Client: The target is the sensory rhodopsin transducer from Flavonifractor plautii: MGYKYKWYIPDAYLHSRGTGYFTSHEGCAFINETDRDAHVRFTFYFQDREPMTGYTSVVPARRTKHARFDLMENDKGEPVPMNVGYAVVVESDMDMPVQFSHCDTSQPELTFTTTMVPHITLDRED

The starting design is a 63-residue minibinder: GRILRMKLVAPNGETMTVTAFFNNYYSPEIQDRFTRILIKDFAKEAEIVEAYIIDEDGKETKL

A model of the two together, with the target as the first chain:
């Protein structure tokens, strides 16, 4: 199964959860309009350590899904680290619209922001 | 593109501002679908006391 579609989230940060009603989180939302399950993998890159790999998600056929980084573990059981900056490379066997979200409740002024993520298709034929 | 701005109030009175940017990389239809999903998801967790769309010209439309 080929992961030929790729999205870059170059500046991300998972804050401490906080103690209030709203808690910090970060993740990607997908819409799968097709009749097939979409397979997604995530790779986290850091300034000063080796990338963390093996994070996956499935977006079922004809569904939306919000893959939350604060709730994910990779194939070694490692969570996405908090309080360190990272970039995320998202790959899938299916081209889908992707929204990245970032929620910071570790500070007195609580905020939630999003952006739509452009993709790059790497499997092109001339 | 468009911006969705919302103010949420939790049952305990805590507030949070949501700012969601929907650029034109995806079609207006896709932008609208993500907008509706986000509103619906937050409405399950907290009261939305203010919500509006800011268009590319800066025009605000209350939801």
């Amino acid at each position: 199964m080929g992961y030929k579609y790729k999205w870059y989230i170059p500046d991300a940060y998972l804050h401490s959860r906080g103690t209030g009603y709203f808690t910090s989180h970060e993740g990607c939302a997908f819409i799968n309009e097709t009749d097939r399950d979409a397979h997604v993998r995530f790779t986290f890159y850091f300034q000063d350590r080796e990338p963390m790999t093996g994070y996956t998600s499935v977006v079922p056929a004809r569904r939306t899904k919000h893959a939350r980084f604060d709730l994910m573990e990779n194939d070694k059981g490692e969570p996405v680290p908090m309080n360190v900056g990272y970039a995320v490379v998202v790959e899938s066997d299916m081209d889908m619209p992707v929204q990245f979200s970032h929620c910071d409740t570790s500070q007195p002024e609580l905020t939630f922001t999003t952006t739509m993520v452009p993709h790059i298709t790497l499997d092109r034929e001339d | 593109g468009r911006i969705l701005r919302m103010k949420l109030v939790a049952p305990n009175g805590e507030t949070m501002t949501v700012t969601a940017f929907f650029n034109n990389y995806y079609s207006p239809e896709i932008q609208d679908r993500f907008t509706r999903i986000l509103i619906k998801d937050f409405a399950k967790e907290a009261e939305i006391v203010e919500a509006y769309i800011i268009d590319e010209d800066g025009k605000e439309t209350k939801l």

How does it sit?

Consultant: All structures and outcomes here are computational predictions, not measurements. The binder's second strand pairs backbone to backbone with target Leu110, Phe112 and Thr114. Binder Leu8, Ala10, Pro11 and Glu14 gather around a target loop carrying Tyr21 and Phe22. The binder's helix lies across the target's sheet, with Phe34 against a largely hydrophobic patch that includes Ile31, Pro97 and Met116. This design is the first incumbent, meaning the best so far.

Client: Does A46V increase binding, decrease it or leave it unchanged?

Consultant: Predicted binding is essentially unchanged. In a binder loop, Ala46 touches target Phe22, and the larger valine also reaches target Tyr21. Elsewhere, binder Tyr25 loses contacts with target His119, which may offset any gain.

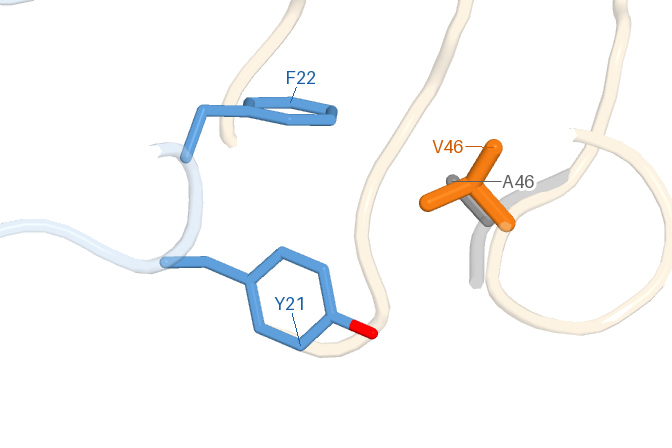
A46V beside target Tyr21 and Phe22, with the old side chain gray, the new one orange and target residues blue. Each close-up shows one of several predicted models, with close polar atoms joined by dashes; the description keeps to bonds found in a majority of the models.

Client: How would you categorise N12K/E14S/T17L/N23D?

Consultant: As affinity-reducing, by prediction. Binder Glu14 had hydrogen-bonded to the backbone of target Tyr21 and Phe22, Thr17 paired with the target strand, Asn23 bonded to target Met116, and Asn12 only grazed the target. Serine may be too short to replace Glu14, but the new design has no reliable placement, so blame cannot be assigned.

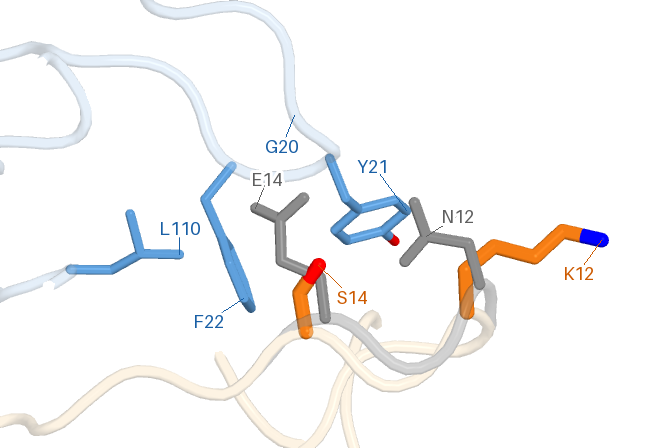
E14S and N12K near target Gly20, Tyr21, Phe22 and Leu110.

Client: How does E14Y/F22M/N23K/R33Y compare with the incumbent?

Consultant: It probably underperforms by a wide margin, and its docking is uncertain. The edits replace the binder's Glu14 carboxylate, two residues touching target Met116, and Arg33, which formed a salt bridge with target Glu33. Any of these could matter.

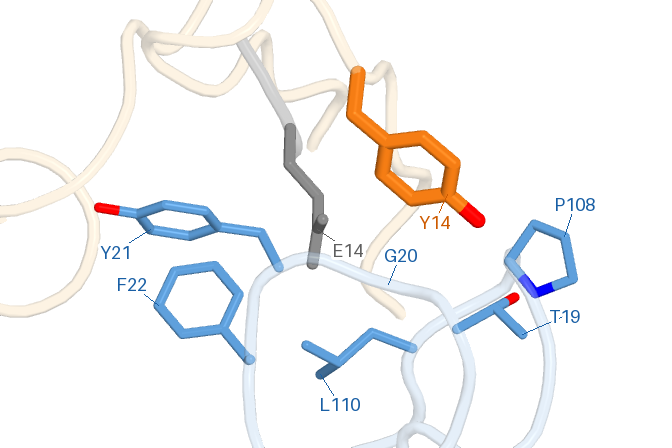
E14Y among target Thr19, Gly20, Tyr21, Phe22, Pro108 and Leu110.

Client: What's the binding verdict on F21Y?

Consultant: Indifferent, with no real change predicted. Binder Phe21 holds target Thr114 through its backbone, so an added ring hydroxyl has little obvious to offer. Tyrosine keeps a hydrogen bond there, although some strand pairing is lost.

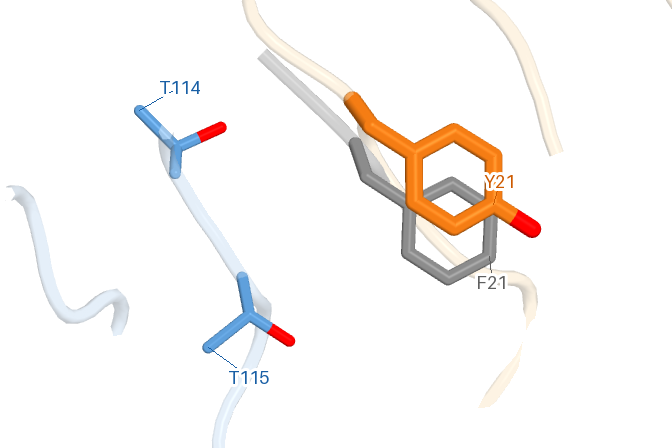
F21Y beside target Thr114 and Thr115.

Client: Does V18A undermine what the incumbent does well?

Consultant: No, it is predicted to keep pace. Valine and alanine both rest on target Phe112 from this position in the pairing strand, so a methyl group seems sufficient. The starting design remains the incumbent.

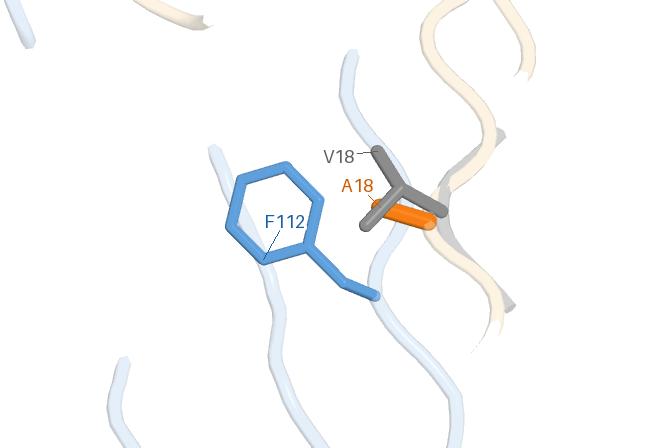
V18A against target Phe112.

Client: Which way does F22L/N23L/F34M/I37N move binding?

Consultant: Neither way appreciably, in the prediction. Both binder leucines retain contact with target Met116, and Leu23 adds target Pro118. In the helix, Met34 keeps target Pro97 and Met116 but loses Ala29, Phe30 and Ile31, while Asn37 only brushes Ile31 and Thr64, where isoleucine had packed. New contacts from binder Phe21 and Gln31 may compensate.

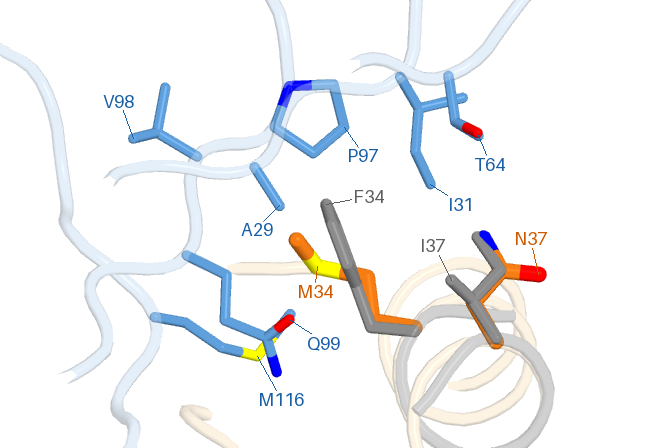
F34M and I37N facing target Ala29, Ile31, Thr64, Pro97, Val98, Gln99 and Met116.

Client: Is Y25Q/Y26N/F34Y/A46K affinity-enhancing, reducing or neutral?

Consultant: It is predicted to reduce affinity, and no dependable binding arrangement emerges. The binder's two loop tyrosines had covered target Pro97 and the stretch from Met116 to His119. Removing those rings, adding a hydroxyl at position 34 and placing a charge beside target Phe22 could each weaken hydrophobic packing.

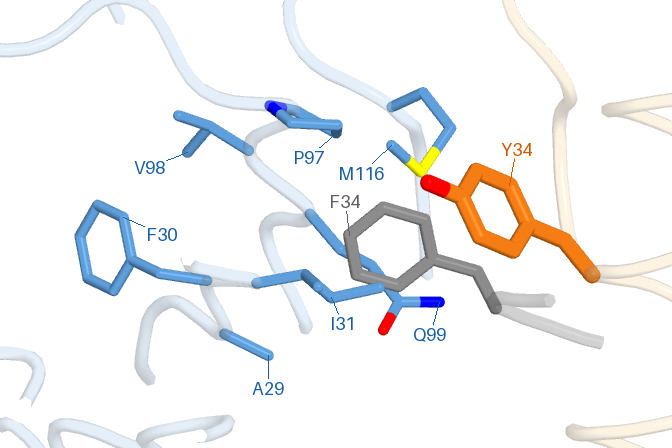
F34Y at target Ala29, Phe30, Ile31, Pro97, Val98, Gln99 and Met116.

Client: How does A20Y measure up?

Consultant: It probably matches the incumbent. This binder strand position touches target Thr114 as either alanine or tyrosine, so the ring finds no new partner. Nearby contacts reshuffle, with binder Phe21 gaining target Thr113 and binder Phe22 losing target Met116.

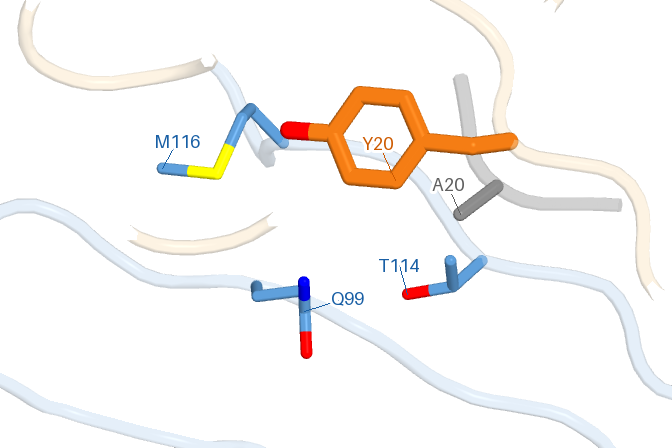
A20Y near target Gln99, Thr114 and Met116.

Client: And the verdict on V18A/F21Y/P28A/D32E?

Consultant: Favorable, with much stronger predicted binding, so this becomes the incumbent. Binder Ala18 stays on target Phe112, while binder Tyr21 keeps its pairing with Thr114 and adds contacts with Thr113 and Thr115. Along the helix, binder Thr35 gains a hydrogen bond to target Gln99, Leu38 reaches target His66, and Gln31 meets target Met116.

Positions 28 and 32 make no consistent target contact before or after. Replacing proline with alanine could steady the helix, and glutamate generally suits helices better than aspartate. V18A and F21Y were each neutral alone, which suggests that the helix edits or the combination matter, but no single edit can take the credit.

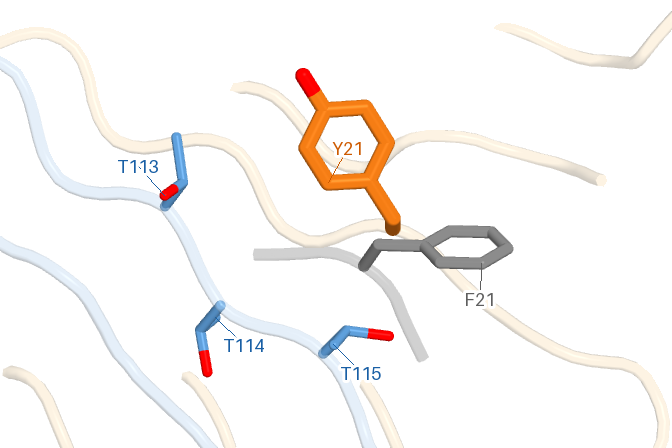
F21Y alongside target Thr113, Thr114 and Thr115.

Client: Does A10F undermine this incumbent?

Consultant: Yes, severely, according to the prediction. In the binder's first strand, phenylalanine touches target Tyr21 and Phe22 just as alanine does. However, binder Leu8 loses target Phe22, and Glu14 loses its hydrogen bond to that residue's backbone. The ring probably crowds a snug site.

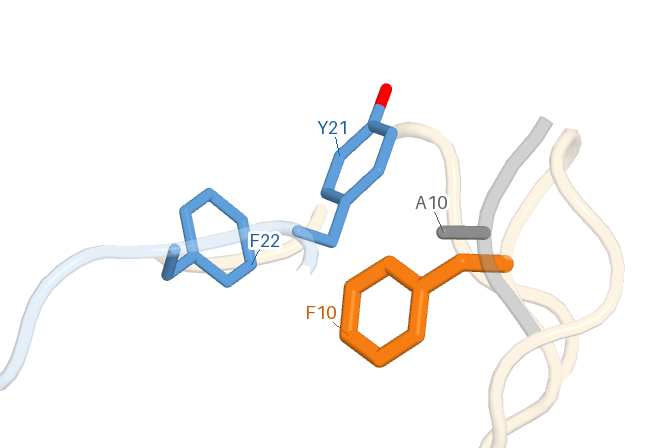
A10F against target Tyr21 and Phe22.

Client: How would you classify the effect of E14K/D41N/K44R/A46P?

Consultant: Predicted binding is greatly decreased. Binder Lys14 retains only packing on target Phe22, since its amine cannot accept hydrogen bonds as glutamate does. Asn41 loses the bond that aspartate made to target His66. Pro46, lacking a backbone NH, loses alanine's bond to target Tyr21. Arg44 gains contacts with that target loop, apparently not enough to compensate.

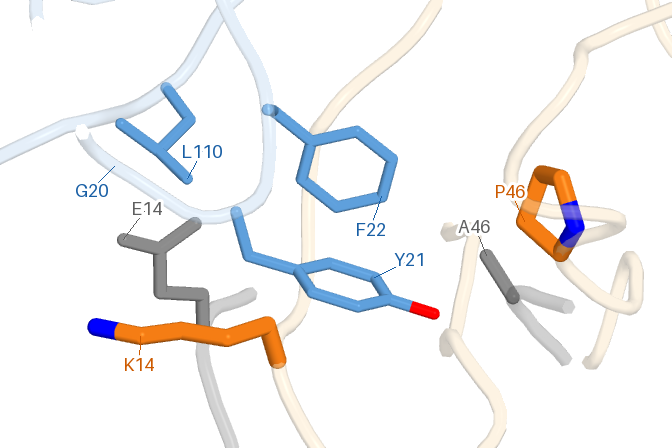
E14K and A46P around target Gly20, Tyr21, Phe22 and Leu110.

Client: Which category does E14F fall into?

Consultant: Strongly affinity-reducing, as modelled. Phenylalanine keeps only target Gly20, giving up the packing on Tyr21, Phe22 and Leu110 and the hydrogen bonds to the loop backbone. Binder Thr17 also loses its pairing with target Leu110. This edit isolates position 14 and suggests that the loop needs a hydrogen-bond acceptor with glutamate's reach.

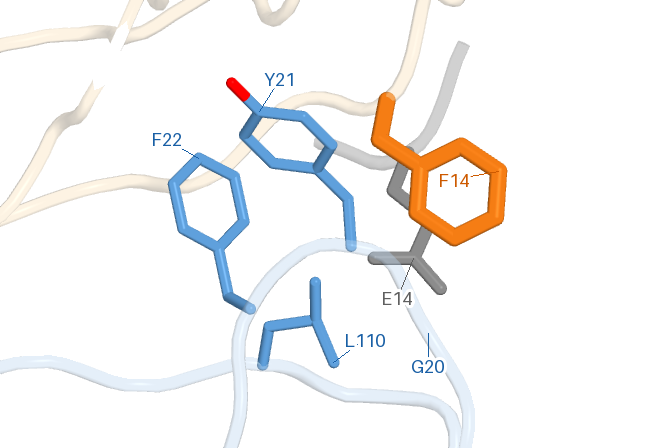
E14F beside target Gly20, Tyr21, Phe22 and Leu110.

Client: How does N23F fare against the incumbent?

Consultant: It probably falls far short. This binder loop residue trades a hydrogen bond to the backbone of target Met116 for packing on Pro118, and binder Gln31 loses Met116 too. Leucine was tolerated here among other edits, so the rigid ring's bulk may matter more than the missing bond.

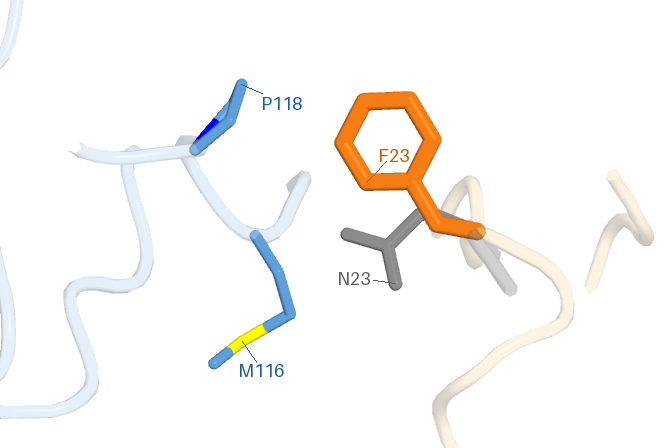
N23F near target Met116 and Pro118.

Client: What's the verdict on A10V?

Consultant: Unfavorable, with much weaker predicted binding. Valine still touches target Tyr21 and Phe22, but binder Ala43, Glu45 and Ala46 each lose a contact with that pair. Together with A10F, this suggests that even modest extra bulk disturbs the fit around the target loop.

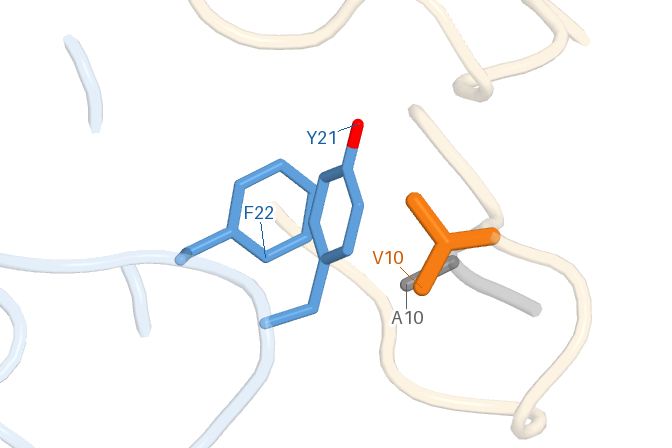
A10V against target Tyr21 and Phe22.

Client: Does F34W undermine the incumbent's strengths?

Consultant: No, it is predicted to build on them, and it becomes the incumbent. Phe34 had touched target Ile31 and Met116, and tryptophan keeps both while adding Pro97. Binder Tyr21 now extends the backbone pairing to target Met116, while binder Asn23 exchanges its hydrogen bond there for packing. The broader ring plausibly fills the patch better. Reaching Pro97 is unlikely to be the whole explanation, since Phe34 does so in some poorer designs.

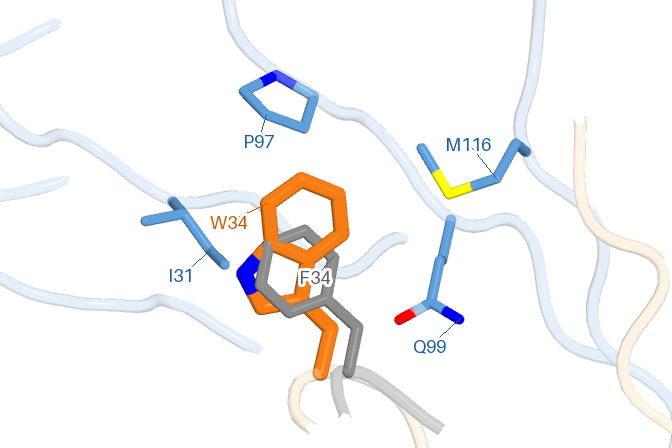
F34W among target Ile31, Pro97, Gln99 and Met116.

Client: Is binding increased, decreased or unchanged by E14S/A18E/A20L/T35D?

Consultant: Sharply decreased in the prediction, with no trustworthy placement on the target. The design loses binder Glu14 again, puts a charge where Ala18 met target Phe112, and replaces Thr35, the partner of target Gln99. It also enlarges Ala20, which only skimmed target Thr114. The loss of Glu14 is a likely contributor, but the effects cannot be separated.

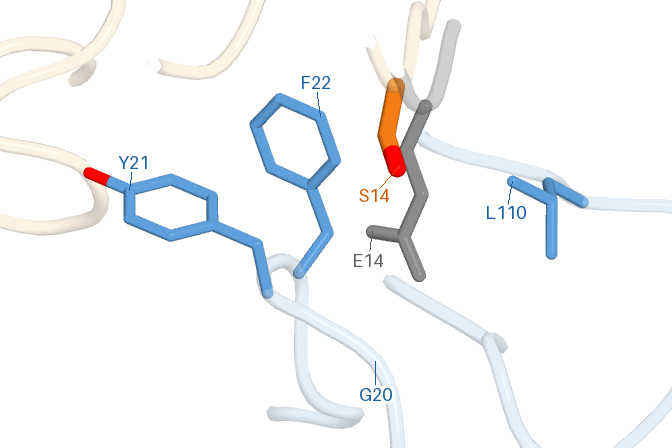
E14S near target Gly20, Tyr21, Phe22 and Leu110.

Client: Which design is best overall?

Consultant: The one carrying V18A/F21Y/P28A/D32E/F34W, which is predicted to bind far better than the start, with a confidently modelled interface: GRILRMKLVAPNGETMTATAYFNNYYSAEIQERWTRILIKDFAKEAEIVEAYIIDEDGKETKL

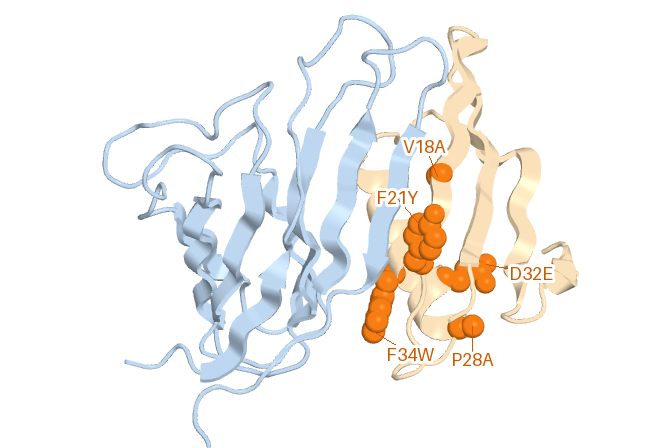
The final complex, with the target pale blue, the binder pale orange and side chains that differ from the start as orange spheres.

Client: So what does this target want from a binder?

Consultant: At the target's Tyr21 and Phe22 loop, the predictions favor a tiny residue at binder position 10 and glutamate at 14, with Leu8, Met16 and residues 43 to 46 fitted around them. Along the target strand from Leu110 to Met116, they favor backbone pairing through binder positions 17, 19 and 21. Alanine suffices at 18, and a large ring at 20 brings no clear benefit.

On the helix, they favor tryptophan at 34 over target Ile31, Pro97 and Met116. The best design also has hydrophobic Leu38 and Phe42 on target Phe112, and polar Thr35 and Asp41 bonding to target Gln99 and His66, though none of these was edited alone. Helix-friendly residues at 28 and 32 may help indirectly.

The predictions argue against enlarging binder Ala10, replacing Glu14 or putting phenylalanine at 23. More tentatively, because the evidence comes from combined edits, they discourage proline at 46 and removing the tyrosines at 25 and 26.